# Designing a minibinder for a Brevundimonas nuclear transport factor 2 family protein

Target sequence: MFSLSPQEVAQPPLLNAQVPSQDEVARASIQAQVDIAEIGAVLDRMHDAASRADGDTYFGQYSLAATFIGTDATERWNMVQFRAYAQPYFDQGRGWTYIPRPDRTIQLYGDWAIFDEVLDHSSYGVMRGSGALHRGTDGWKIEQYVLSFAVPNDKAREVVEVIKADPAE

Starting binder, 87 residues: GPLTYRVDAGESLILVALLKRYPEDLERILRFFQRLAEKRRAAEEAGNEAALRRYARVPRLFAEVRSREEMLALMDRIDRELDEIER

Folding the sequences together gives this model.
Amino acid sequence: MFSLSPQEVAQPPLLNAQVPSQDEVARASIQAQVDIAEIGAVLDRMHDAASRADGDTYFGQYSLAATFIGTDATERWNMVQFRAYAQPYFDQGRGWTYIPRPDRTIQLYGDWAIFDEVLDHSSYGVMRGSGALHRGTDGWKIEQYVLSFAVPNDKAREVVEVIKADPAE
Amino acid sequence: GPLTYRVDAGESLILVALLKRYPEDLERILRFFQRLAEKRRAAEEAGNEAALRRYARVPRLFAEVRSREEMLALMDRIDRELDEIER
């Protein structure tokens, strides 16, 4: 078994001494729907910007404190490192085109959200994006994006054998 | 516990654009896209590929909308079509 079980992050209960009114309950439900739409738009805008090599828009979807975690185990980058890696490609008009599949999942925890999505790439095949966003004064921003290959379970042993046999680049 | 949402990728840009442009219609816009998501889910469960392709094109119809009246009329028309076609 090669998939990781999701781990829910426990949140402290909100300290609220008062029962919300019906209007407050309705507004909270509406706000959650708006939050979900905005989170989806951040992710969609990020992928679209990458496909157009639009670095300003691309990095604008990330908070300044965000982490990008690439497919290689050595790739854990803060935004300075990630810009240094990606910007030369964007400067040449070369970006990444990941097509999100329709089944993105978002879990909302107040001003925080976690998500996962499946992506199609013409060269890399099926990928997974996952991570977290936070809502600050400037809206929702990505705090962590983890990109990984989506290896089918019945192919996992073959992939391991290929990796073990391949000399390091 | 946490609220979990399934969100169709790609349509969020249209949805957010409509919410920003027509803030007085926020609840109507949200209700429309919520219903569309429910219809898509039902079509997925039924294996109805023609309906899925039809529903996938709906958000893009709103890219050409230039007024509240056009948006509301388009939503009402699509709502009536959804009432008549799928269970």

The site spans a target helix (Ile30 to Arg45), a loop (Pro100 to Asp103) and a strand (Arg104 to Tyr109). The binder pairs its own strand with that strand and rests its first two helices on the target helix.

All structures and binding outcomes here are computed, not measured. Each variant mutates the template, the best binder so far, and is compared with it.

## The binder's strand, loop and first two helices

P2E, L30M and Q34R give a predicted loss. In the template, Pro2 lies against target Tyr109 and Leu30 against target Gln33, which Gln34 only grazes. The variant has no reliable placement, so its contacts are unknown.

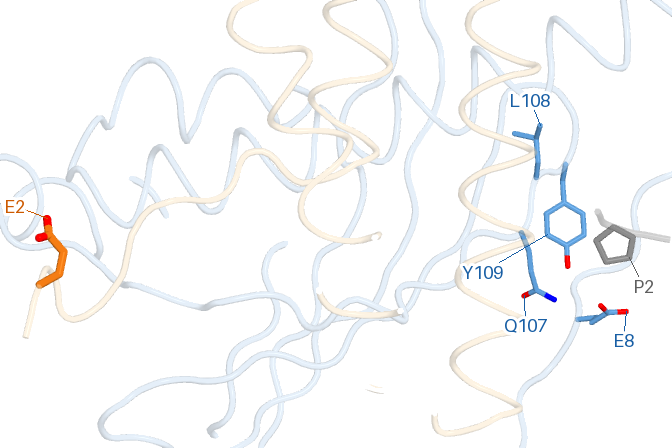
P2E overlaid on the earlier pose near target Gln107, Leu108 and Tyr109, with the old side chain gray, the new one orange and target residues blue. Throughout, dashed lines are the polar contacts of just the one model drawn; the text goes by what most predictions agree on, which may be fewer bonds.

With Y5Q, A9Y, L26E and R40F, predicted affinity falls. Binder Tyr5 covers target Ile36, and binder Leu26 meets target Ile30 and Val34. Polar replacements may suit these greasy surfaces poorly, but the pose is uncertain and no mutation is isolated.

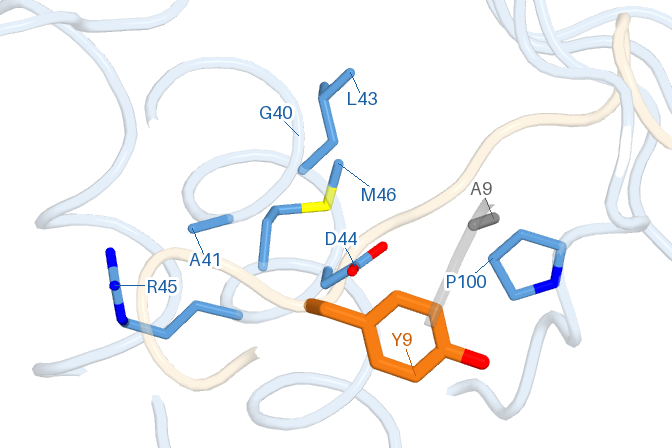
A9Y overlaid on the earlier pose near target Asp44 and Pro100.

G10N with R40K also brings a predicted loss, without a dependable pose. Binder Gly10 hydrogen-bonds through its backbone to target Asp44, while Arg40 just brushes target Pro102. The loop may rely on glycine's conformational freedom.

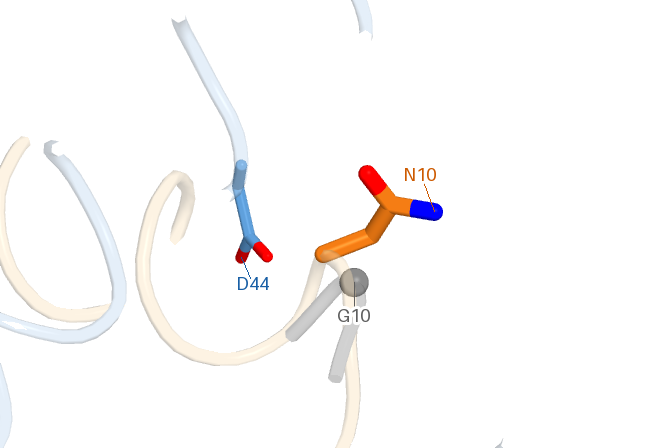
G10N beside target Asp44.

Predicted affinity drops for D8S, S12A, L13M and L19N. Binder Ser12 sits on target Gly40 and Ala41, and Leu13 on target Ala41, Asp44 and Arg45. The variant's placement is too uncertain to show which change matters.

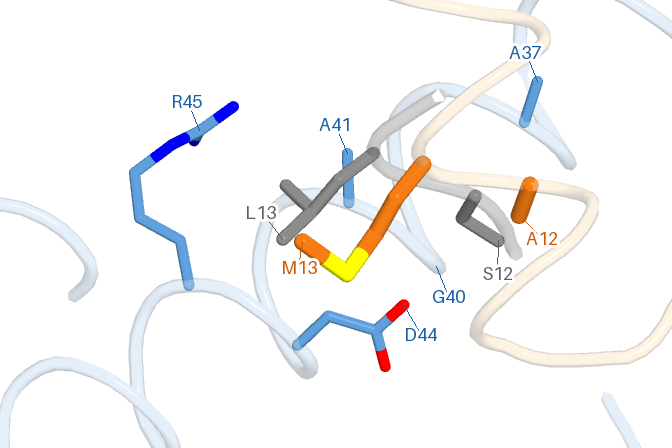
S12A and L13M overlaid on the earlier pose near target Gly40, Ala41, Asp44 and Arg45.

## The strand pairing and neighboring helices

L3N and D8P produce a predicted gain and enter the template. Where binder Leu3 only skimmed the target strand, Asn3 pairs backbones with target Leu108, hydrogen-bonds to that backbone through its amide, and bonds and packs with target Tyr109. Binder Tyr5 now reaches target Leu108, and Leu30 reaches target Ile30. Asparagine plausibly fastens the strand's end, though Pro8, still only grazing target Pro102, could help by stiffening the loop.

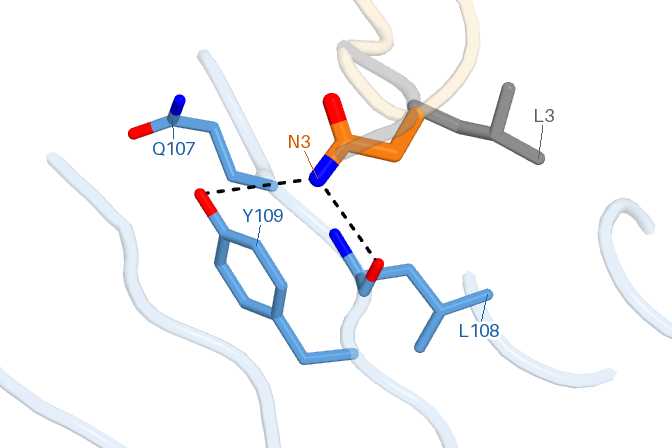
L3N beside target Gln107, Leu108 and Tyr109.

N3L, Y5K, V7M and A9V cause a large predicted loss. They remove the new amide, put a charge where binder Tyr5 covers target Ile36 and Leu108, and lengthen Val7 against target Ile36 and Ile106. Any of these could unsettle the pairing, and no trustworthy pose remains.

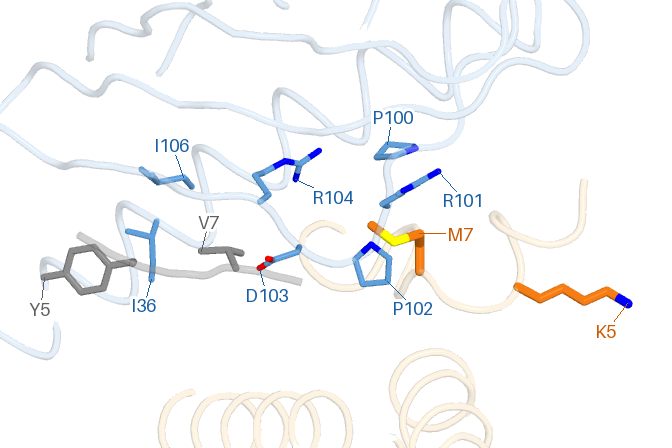
V7M and Y5K overlaid on the earlier pose near target Ile36, Arg104 and Ile106.

For L13T, L15Q and R31E, predicted affinity rises sharply, and all are carried forward. Binder Thr13 keeps target Ala41 but gives up leucine's contacts with Asp44 and Arg45. Gln15 still rests on target Ala37, and position 31 stays off the interface. Elsewhere, binder Arg6 packs on target Asp103, and Arg40 forms a salt bridge to it and meets target Pro102, while Leu30 leaves target Ile30. A smaller residue 13 may let the binder settle toward the target loop, but credit cannot be separated.

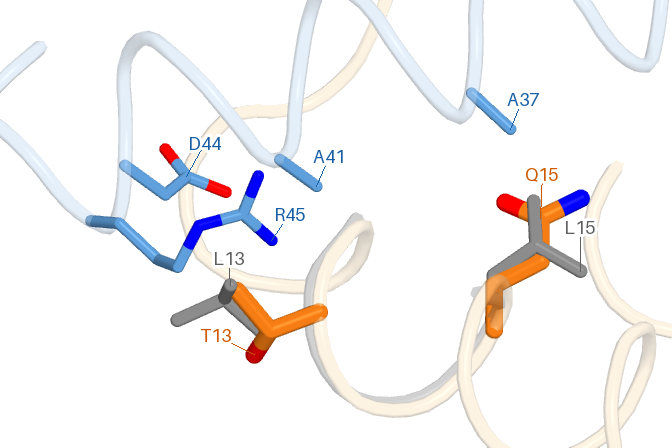
L13T and L15Q near target Ala37, Ala41, Asp44 and Arg45.

Y5H, L26R and E27M lead to a steep predicted loss and an unresolved pose. Histidine is smaller and more polar than binder Tyr5, and may cover target Ala32, Ile36 and Leu108 less well. The other mutations alter residues beside target Ile30.

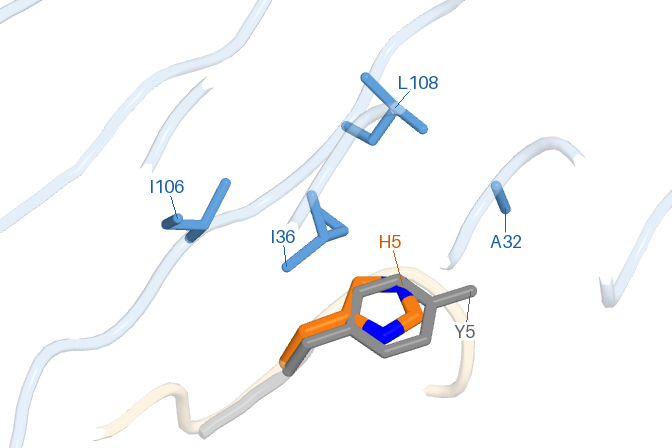
Y5H among target Ala32, Ile36, Ile106 and Leu108.

## The binder's loop and the surface around target Gly40

Predicted affinity falls sharply with P8M, S12M and E44S. Binder Pro8 and Glu44 have only glancing contacts, whereas Ser12 lies directly on target Gly40 and Ala41. Methionine may be too long there, although no reliable pose confirms crowding.

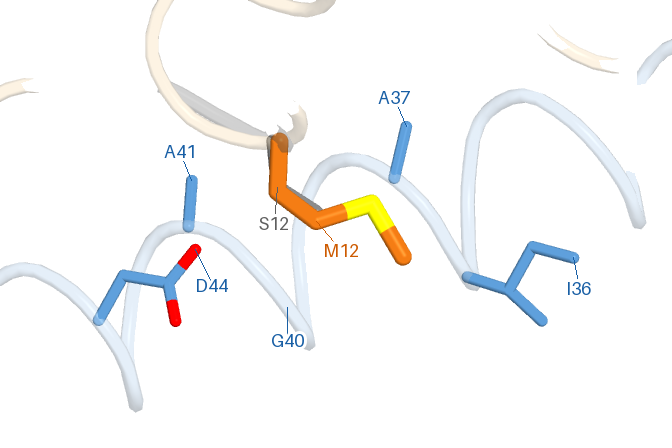
S12M overlaid on the earlier pose near target Gly40 and Ala41.

A large predicted loss follows N3V, A9P and Q34R, with no credible placement. Valine lacks the amide that binder Asn3 offers target Leu108. Proline, replacing Ala9 against target Pro100, could also distort the binder's loop.

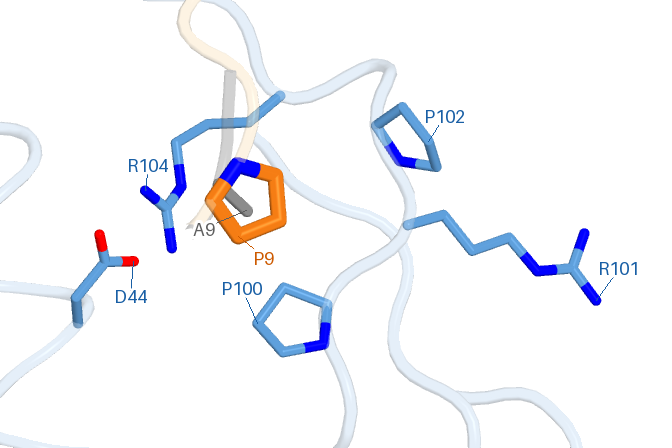
A9P near target Asp44, Pro100 and Pro102.

Y5H, R6L, A9N and S12R lower predicted affinity greatly. Leucine cannot keep binder Arg6's salt bridge to target Asp103, Tyr5 again loses its larger ring, and the small Ala9 and Ser12 both grow. With the pose in doubt, these remain possible causes.

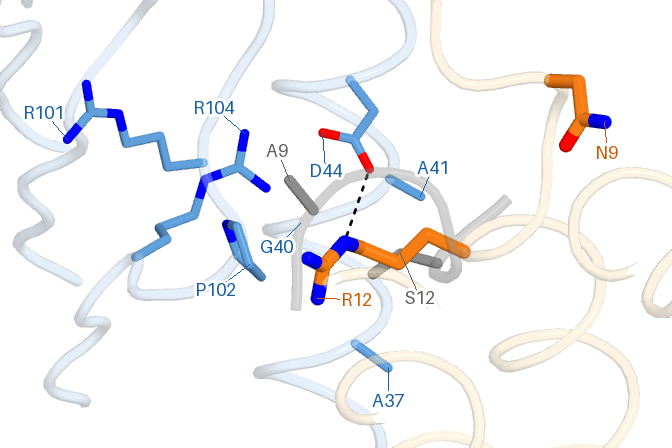
S12R and A9N near target Gly40, Ala41, Asp44 and Pro102.

The variant with N3M, R6K, V7G and S12Y shows a large predicted loss and no settled pose. Lysine preserves binder Arg6's charge, but glycine removes Val7's packing on target Ile36 and Ile106. Asn3's amide also goes, and tyrosine may crowd target Gly40.

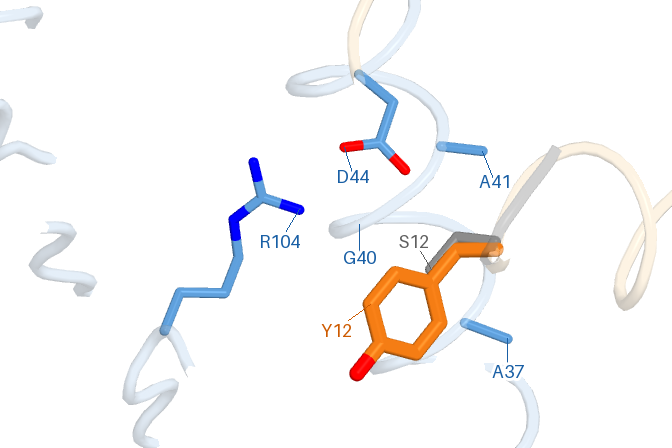
S12Y overlaid on the earlier pose near target Ala37, Gly40 and Ala41.

## The binder's body and its contacts with target Asp103 and Asp44

Y22F, Y55R, F62L and M75S yield a predicted gain and join the template. None of these positions touches the target steadily, before or after. Binder Val7 gains packing on target Arg104, and Glu11 gains a backbone hydrogen bond to target Asp44. The effect is presumably indirect, and the contacts do not reveal its origin.

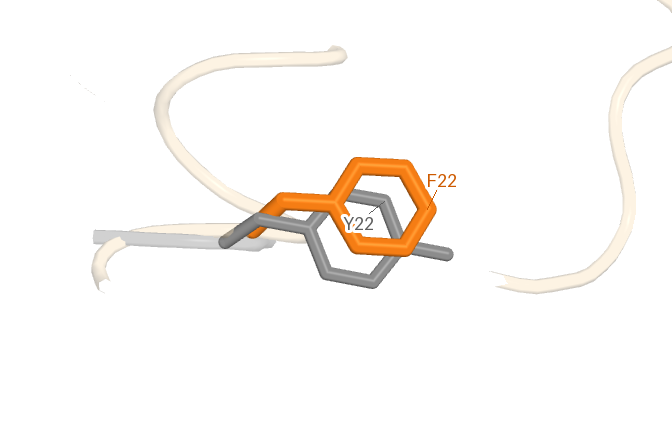
Y22F, with no target residue close enough to draw.

With R6T and E11K, predicted affinity plunges. Threonine cannot replace binder Arg6's salt bridge to target Asp103. Glu11 binds target Asp44 through its backbone, which lysine could also do, though reversing the charge may disturb the loop. The variant's pose is unreliable.

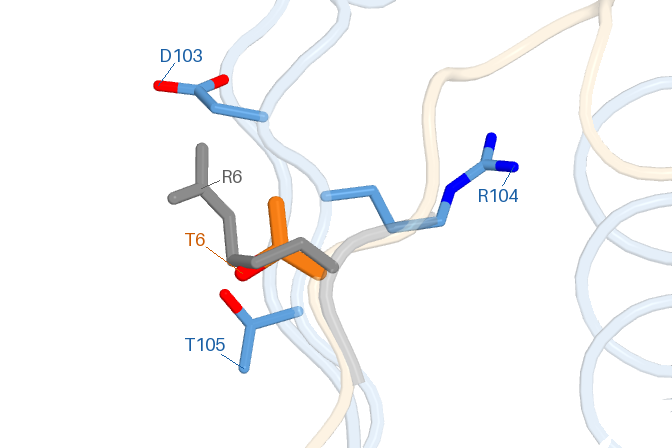
R6T beside target Asp103, Arg104 and Thr105.

P8D, L30V, R40L and E44D bring a heavy predicted loss, with uncertain placement. Binder Arg40 loses the charge that pairs with target Asp103, while Asp8 adds a potentially repulsive one nearby. Valine also shortens binder Leu30's reach toward target Gln33.

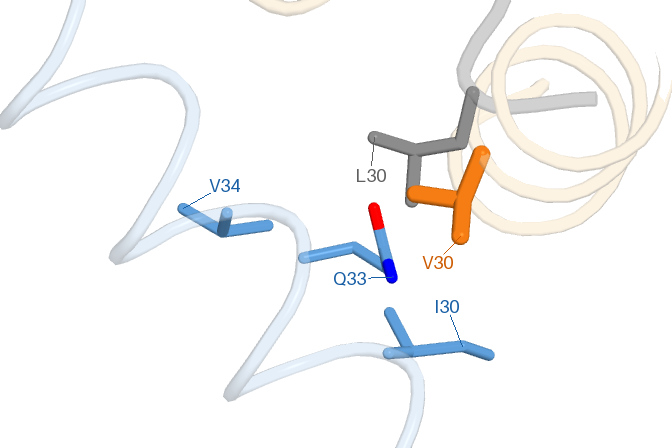
L30V near target Ile30, Gln33 and Val34.

For A9E, E11Q and V16I, the predicted loss is large. Glutamate brings bulk and charge to binder Ala9's spot on target Pro100. Isoleucine enlarges Val16, which fits against target Ala37, Glu38 and Ala41. Crowding is plausible, but no dependable pose shows it.

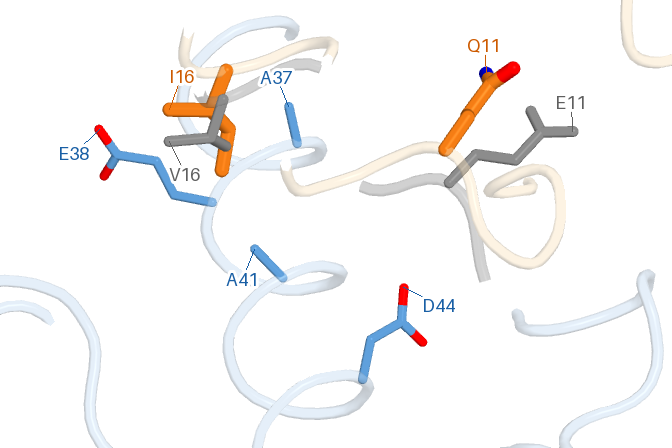
V16I and E11Q near target Ala37, Glu38, Ala41 and Asp44.

T4S and V7G make predicted affinity fall steeply. Binder Ser4 hydrogen-bonds to target Gln107, where threonine packed. Gly7 keeps its backbone bond to target Arg104 but loses valine's packing on target Ile36, Arg104 and Ile106. Binder Asn3's side-chain bond and Tyr5's packing with target Leu108 disappear, as does Arg40's salt bridge. New contacts from binder Pro2, Asn3 and Tyr5 do not compensate, suggesting that the strand needs side-chain packing as well as hydrogen bonds.

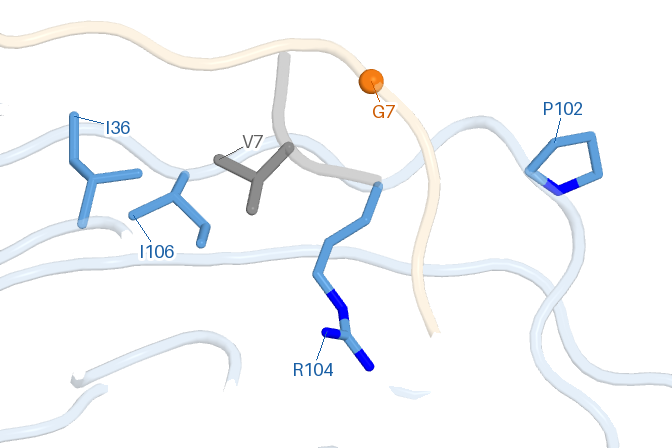
V7G near target Ile36, Arg104 and Ile106.

## What the target wants

The best design carries L3N, D8P, L13T, L15Q, Y22F, R31E, Y55R, F62L and M75S. It has a confidently modelled interface and a large predicted gain over the start.

Final binder: GPNTYRVPAGESTIQVALLKRFPEDLERILEFFQRLAEKRRAAEEAGNEAALRRRARVPRLLAEVRSREEMLALSDRIDRELDEIER

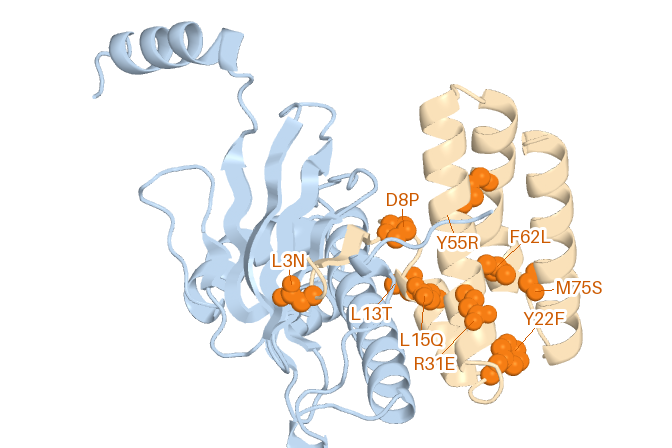
The final complex, with the target pale blue, the binder pale orange and side chains that differ from the start as orange spheres.

Because mutations come in groups, preferences at single positions are inferences. The predictions favor a binder strand paired with target Arg104, Ile106 and Leu108. Binder Asn3 supplies an amide at its end, while aromatic Tyr5 and branched Val7 cover the hydrophobic surface around target Ile36.

They also favor positive charge around target Asp103, supplied by binder Arg6, Arg40 and Arg41, and a loop in which the backbone of binder Gly10, Glu11 and Ser12 bonds to target Asp44. Compact side chains suit the close approaches: binder Ala9 on target Pro100, and Ser12, Thr13 and Val16 around target Ala41. Binder Glu27 and Leu30 complete the interface at target Ile30 and Gln33.

The predictions argue against replacing the binder's Tyr5 with more polar residues, stripping Val7 to glycine, removing its arginines beside target Asp103, or adding bulk at positions 9 and 12.